Antibody mutants against a clostridial cofactor biosynthesis domain protein

An aspartate on a helix of the target sat where the antibody's two chains converged, touched by loops from both. The target was a dinitrogenase iron-molybdenum cofactor biosynthesis domain-containing protein from Clostridia, possibly just one domain of it, and the binder was an antibody Fv. All structures and binding changes described here were computational predictions, not observations.

Target sequence: MGCIAVKVAIAKWENSISPLFDVSRELLVAEVERGQAITRRLVRFVEGDWFSRIEQVVNQGVETLICGGISDFYYRHLLARGIRVIPWVTGEVEEVLQAFGQNELSGKKFAMPGSGRWRRRCRGGW

Starting design: VH: QVQLVQSGAEVKKPGSSVKVSCKASGYTFTSYDINWVRQAPGQGLEWMGWIVPVSGSTYYNPKFKGRVTITADKSTSTAYMELSSLRSEDTAVYYCAREGEDFGLGYWGQGTTVTVSS VL: DIVMTQSPDSLAVSLGERATINCRSSQSLLLPSGKSSLEWYQQKPGQPPKLLIYKASTRASGVPDRFSGSGSGTDFTLTISSLQAEDVAVYYCFHGLKAPFTFGGGTKVEIK

Numbering ran sequentially along each chain, not by an antibody scheme. Residues marked heavy or light belonged to the binder, and all others to the target. At the start the aspartate, Asp72, formed a salt bridge with light Lys55, hydrogen-bonded to light Ser33, and lay against light Leu31, light Pro32 and heavy Phe103. Nearby, Arg76 paired with heavy Glu99, while heavy CDR1 and CDR2 covered Phe51. Each mutant was built from and compared with the baseline, the best design so far.

Light Leu31Asn and light Lys55Tyr came first. The CDR1 leucine had rested on Asp72 and Tyr75, with a backbone hydrogen bond to Trp118, and the CDR2 lysine had paired with Asp72. The modelled interaction became far weaker, and the baseline stood. The mutant could not be placed reliably on the target. Lost packing, lost charge pairing or both may have been responsible.

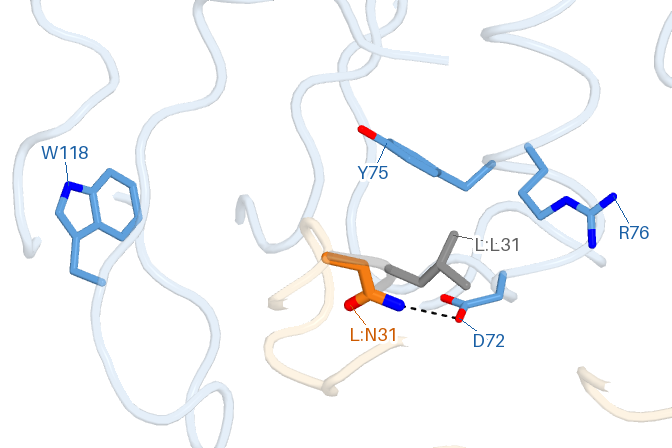
Light Leu31Asn near Asp72, Tyr75, Arg76 and Trp118, with the old side chain gray, the new one orange and target residues blue. Each close-up shows one of several predicted models, with close polar atoms joined by dashes; some don't hold up in repeat predictions, and the text doesn't count them.

Heavy Val54Arg replaced a CDR2 valine that lay against Phe51. This strengthened the modelled interaction, and the mutant became the baseline. The arginine formed a salt bridge with Asp49, and heavy Asp33 gained one with Arg81. A long, positive side chain probably helped by reaching an acidic loop residue that valine could not engage.

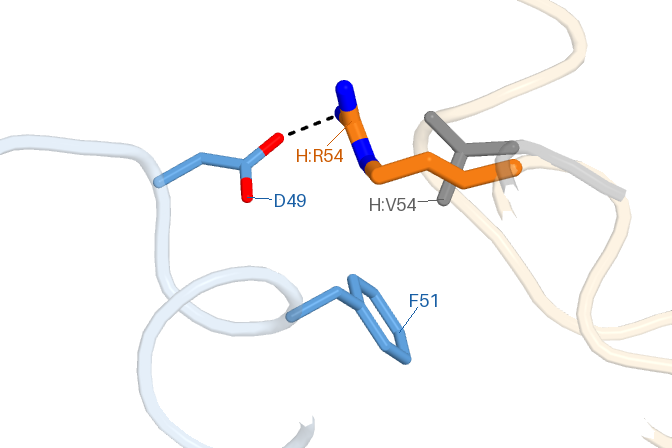
Heavy Val54Arg with target Asp49 and Phe51.

Heavy Asp33Glu lengthened the CDR1 partner of Arg81, while light Gly96Ile altered a CDR3 residue whose backbone hydrogen-bonded to Arg76. The modelled interaction was about unchanged, so neither was kept. The glutamate hydrogen-bonded to His77 instead of pairing with Arg81, the isoleucine packed against Arg76, and light Ser72 gained a hydrogen bond to Arg121. Gains and losses may have cancelled.

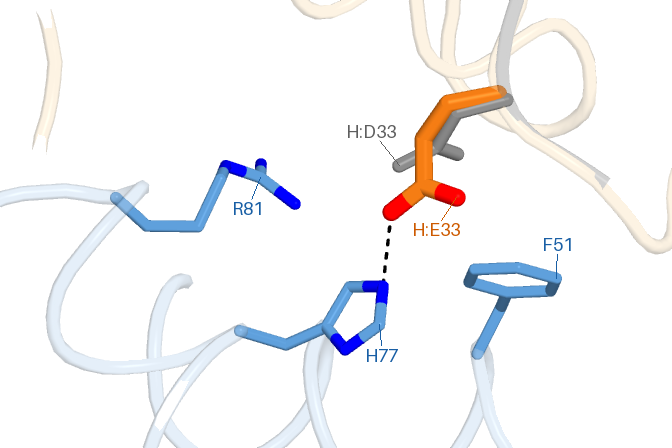
Heavy Asp33Glu beside target Phe51, His77 and Arg81.

Heavy Tyr59Met changed a CDR2 tyrosine resting on Arg81. It made little difference to the modelled interaction and was not adopted. Methionine rested on the same arginine, suggesting that this contact did not require a ring.

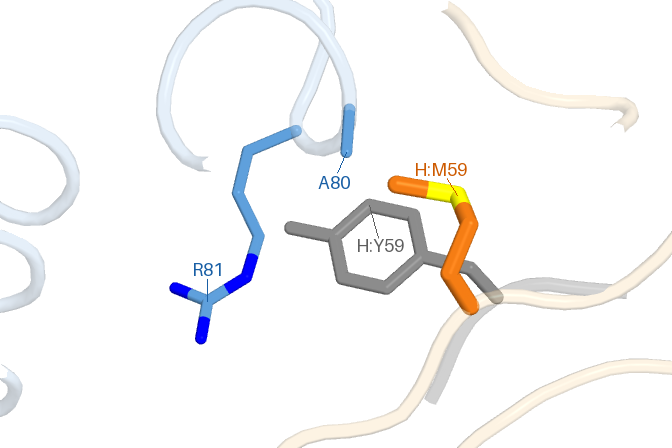
Heavy Tyr59Met with target Ala80 and Arg81.

Light Leu97Met and light Phe101Leu altered CDR3 residues that touched Leu79 and Ala80, respectively. The modelled interaction got weaker, and both were dropped. Methionine kept the Leu79 contact and added a hydrogen bond between its backbone and that of Ala80, but the new leucine made no lasting contact. Losing the ring over Ala80 was a plausible cause, though it was not tested alone.

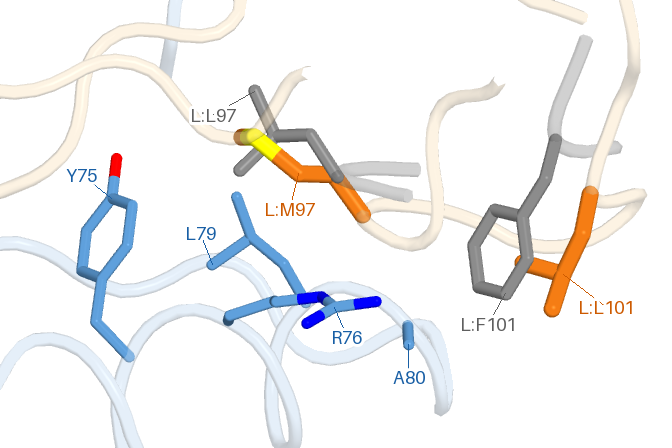
Light Leu97Met and light Phe101Leu near target Tyr75, Arg76, Leu79 and Ala80.

Light Leu31Trp and light Pro32Lys changed CDR1 neighbours that both touched Asp72 and Tyr75, with the proline also reaching Ile70 and Trp88. A much weaker modelled interaction left the baseline in place. No dependable binding geometry emerged. A bulky indole and a new charge may have been hard to accommodate among these mostly nonpolar residues.

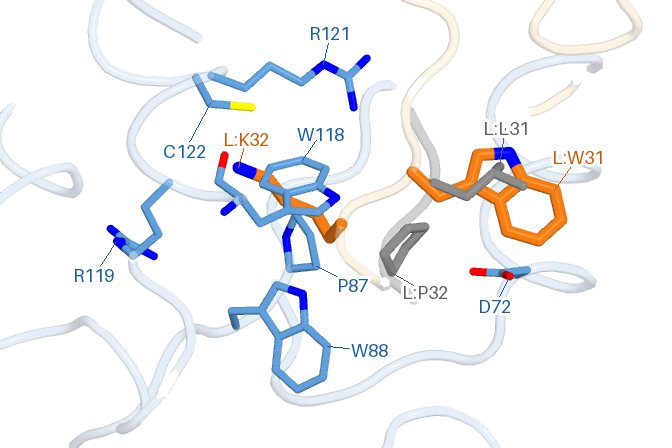
Light Leu31Trp and light Pro32Lys overlaid on the baseline pose, near target Asp72, Pro87, Trp88 and Trp118.

Heavy Ser31Lys was combined with light Leu30Gln, each in its chain's CDR1. The serine had grazed Asp49 and Phe51, and the leucine had leaned on Arg121. The modelled interaction held level, and the baseline was retained. Lysine only brushed Asp49, Trp50 and Phe51, forming no salt bridge, while glutamine lay against Trp118 and Arg121. Both positions appeared to tolerate long polar side chains.

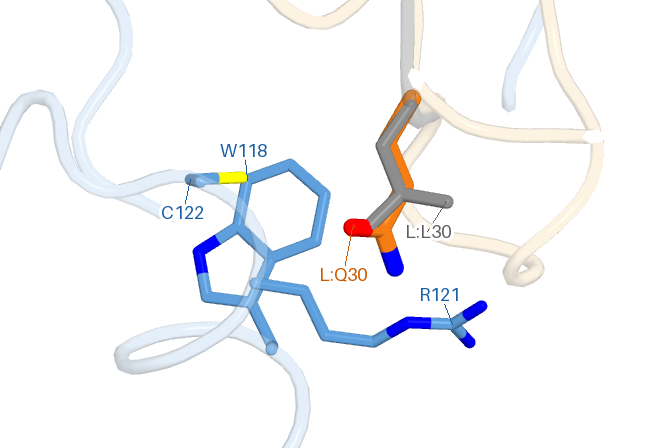
Light Leu30Gln with target Trp118, Arg121 and Cys122.

Heavy Ser57Ile and light Lys35Phe replaced a CDR2 serine with no stable target contact and a CDR1 lysine at the fringe of Asp72. Together they weakened the modelled interaction and were discarded. Isoleucine merely skimmed Phe51, Glu55 and Arg81, phenylalanine hardly met Asp72, and light Lys55 lost its salt bridge. Poorer charge pairing around Asp72, with little new packing in return, was a likely explanation.

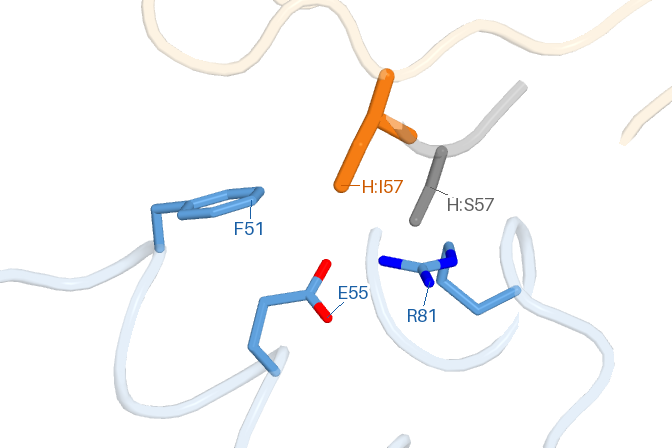
Heavy Ser57Ile near target Phe51, Glu55 and Arg81.

Light Pro32Ile changed only the proline set against Ile70, Asp72, Tyr75 and Trp88. The modelled interaction was about as strong as before, and proline stayed. Isoleucine packed against Ile70, Tyr75, Pro87 and Trp88 and made a backbone hydrogen bond to Asp72, while light Leu31 gained contact with Arg76. Another compact, nonpolar residue apparently could fill the same space.

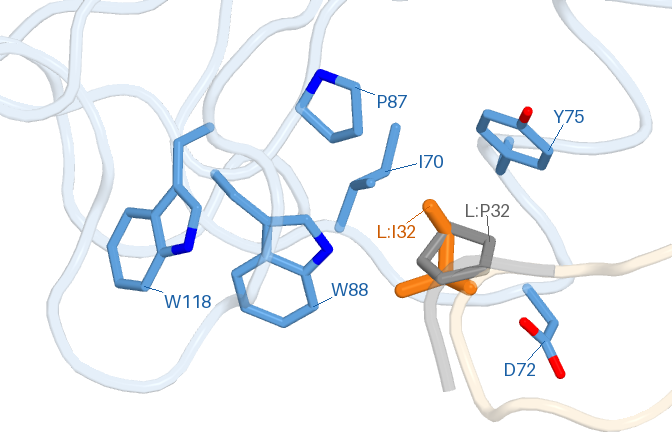
Light Pro32Ile among target Ile70, Asp72, Tyr75, Pro87 and Trp88.

Heavy Tyr32Ile came with light Lys98Val. The CDR1 tyrosine had scarcely reached Phe51, and the CDR3 lysine had lain along Leu79. The modelled interaction grew stronger, and both mutations entered the baseline. Isoleucine now packed against Phe51, and valine kept the Leu79 contact. Branched hydrophobic side chains plausibly suited these nonpolar partners, but their separate contributions were unknown.

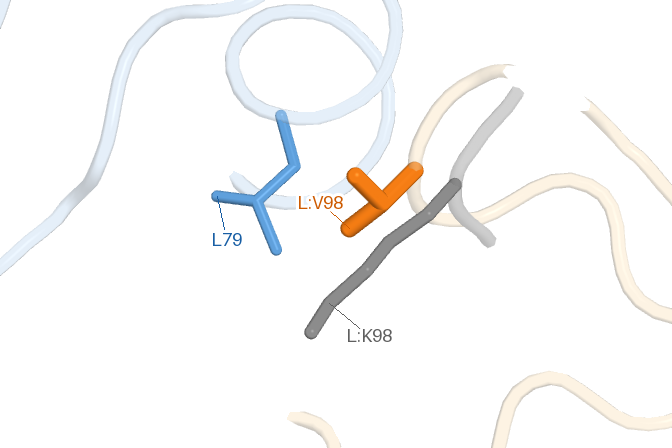
Light Lys98Val with target Leu79.

Heavy Trp50Phe shrank a CDR2 ring that covered Ala80 and Arg81, and light Ser37Gly removed a CDR1 side chain that grazed Arg76. The result was a stronger modelled interaction, and the pair was carried forward. Phenylalanine retained Ala80, and glycine had no persistent contact. Heavy Val52 gained packing on Phe51 as heavy Asp33 lost it, heavy Glu99 lost a hydrogen bond to His77, and heavy Phe103 left Phe73. These contacts did not readily explain the gain.

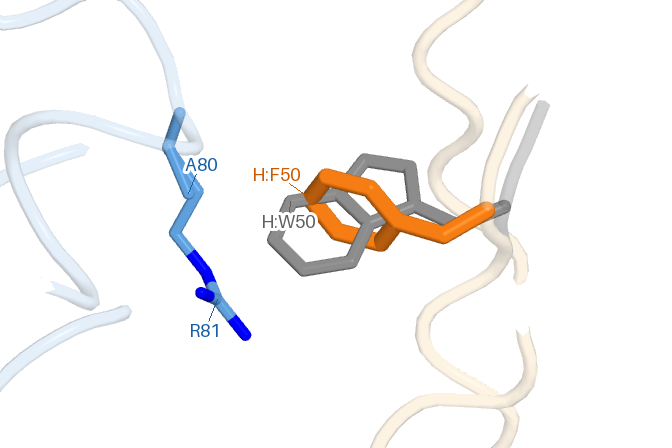
Heavy Trp50Phe beside target Ala80 and Arg81.

Heavy Asp33Gln removed the charge that paired with Arg81. The modelled interaction hardly moved, so the baseline kept aspartate. Glutamine hydrogen-bonded to His77, as glutamate had, and heavy Val52 picked up contact with Arg81. The salt bridge therefore seemed exchangeable for another polar contact.

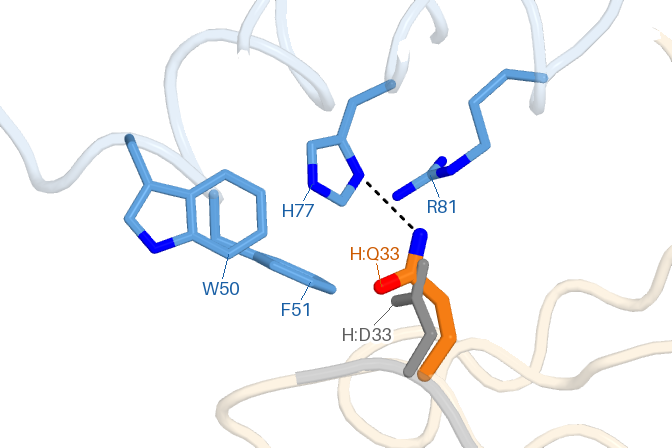
Heavy Asp33Gln near target Trp50, Phe51, His77 and Arg81.

Heavy Phe50Tyr and heavy Ser55Leu, both in CDR2, changed the ring on Ala80 and a serine just touching Glu55. This mutant's modelled interaction was weaker, and it was set aside. Yet tyrosine kept its packing and hydrogen-bonded to the Ala80 backbone, leucine lay against Glu55, and heavy Arg54 gained a salt bridge to Glu55. The contacts alone did not account for the loss, although shielding a hydroxyl or carboxylate from water may have been costly.

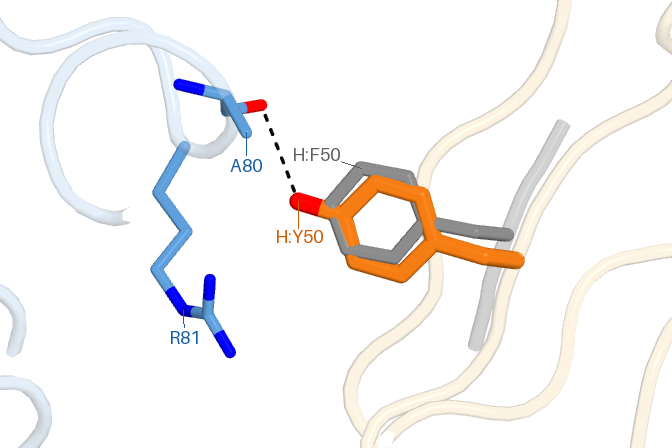
Heavy Phe50Tyr with target Ala80 and Arg81.

Heavy Phe103Gly removed the CDR3 ring lying on Asp72 and Arg76, and light Leu31Thr replaced the leucine that touched Asp72 and Tyr75 and bonded through its backbone to Trp118. The modelled interaction weakened sharply, and neither was kept. Glycine barely reached Arg76. Threonine retained the packing and hydrogen-bonded to Asp72, but lacked the Trp118 bond. Light Pro32 traded Asp72 for Trp118, and light Lys55 lost both its packing and its salt bridge. The pair probably unsettled the arrangement around Asp72.

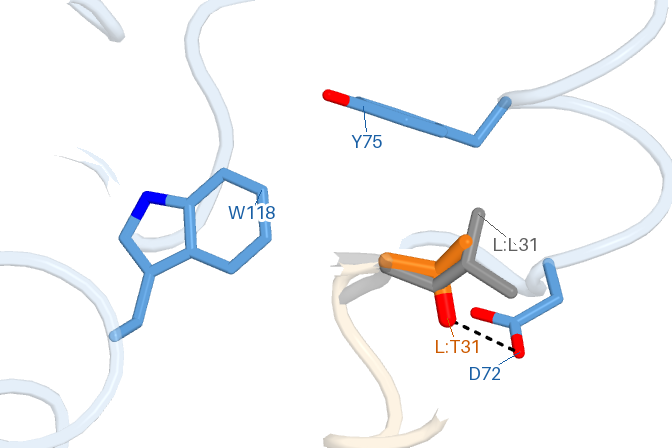
Light Leu31Thr beside target Asp72, Tyr75 and Trp118.

Light Pro32Met replaced the proline, which in this baseline touched Ile70, Asp72 and Tyr75 and made a backbone hydrogen bond to Trp88. The modelled interaction came out weaker, and proline remained. Methionine made the contacts isoleucine had and also reached Trp118, to which light Leu31 lost its backbone bond. Heavy Val52 and heavy Arg54 left Phe51, although the valine gained Glu55 and heavy Glu99 gained His77. The longer side chain may have nudged the whole antibody in a way isoleucine did not.

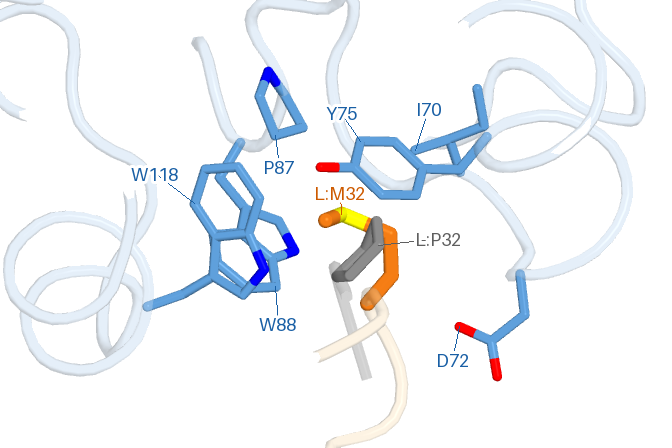
Light Pro32Met among target Ile70, Asp72, Tyr75, Pro87, Trp88 and Trp118.

Light Leu31His and light Pro32Trp put aromatic rings in place of the residues that covered Asp72 and Tyr75 and made backbone bonds to Trp118 and Trp88. The modelled interaction was far weaker, and the baseline held. No trustworthy placement was found, so crowding of this loop could only be suspected.

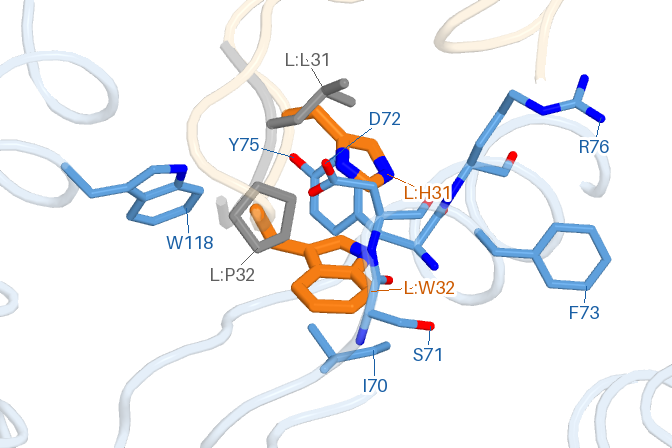
Light Leu31His and light Pro32Trp overlaid on the baseline pose, near target Ile70, Asp72, Tyr75 and Trp118.

The best design overall carried heavy Tyr32Ile, heavy Trp50Phe, heavy Val54Arg, light Ser37Gly and light Lys98Val. Its modelled interaction was far stronger than the starting design's, and its interface was predicted with confidence. In that complex, heavy Ile32 lay against the target's Trp50 rather than Phe51.

Final design: VH: QVQLVQSGAEVKKPGSSVKVSCKASGYTFTSIDINWVRQAPGQGLEWMGFIVPRSGSTYYNPKFKGRVTITADKSTSTAYMELSSLRSEDTAVYYCAREGEDFGLGYWGQGTTVTVSS VL: DIVMTQSPDSLAVSLGERATINCRSSQSLLLPSGKSGLEWYQQKPGQPPKLLIYKASTRASGVPDRFSGSGSGTDFTLTISSLQAEDVAVYYCFHGLVAPFTFGGGTKVEIK

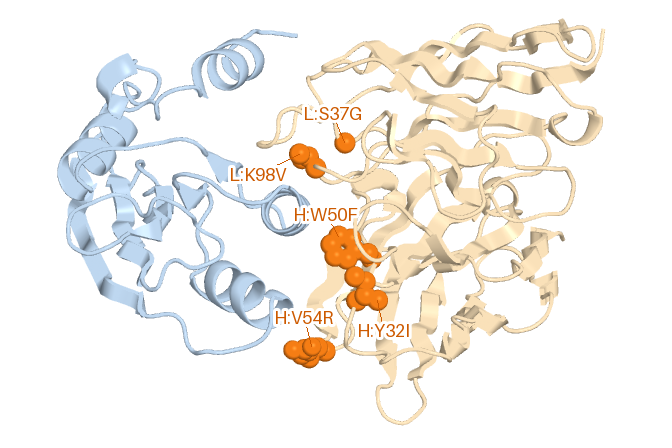
The final complex, with the target pale blue, the binder pale orange and side chains differing from the start as orange spheres.

The predictions favored a binder that surrounded Asp72 with a positive charge at light 55, hydrogen bonds from light Ser33, and packing from light Leu31 and heavy Phe103. Light 32 suited a compact nonpolar residue, proline or isoleucine. Elsewhere they favored opposite charges, with heavy Arg54 facing Asp49 and the never-varied heavy Glu99 facing Arg76. The preferred design also set branched hydrophobic residues at heavy 32, heavy 52 and light 98 against the target's Trp50, Phe51 and Leu79, and phenylalanines at heavy 50 and light 101 over Ala80. Heavy 33 accepted other polar side chains, and heavy 59 accepted methionine.

The predictions argued against long or bulky residues at light 32 and against replacing light Leu31, although that leucine was only ever changed alongside another residue. They also disfavored mutants that broke the Asp72 salt bridge, removed the ring at heavy 103 or light 101, or combined heavy Tyr50 with heavy Leu55, even when new contacts appeared in exchange.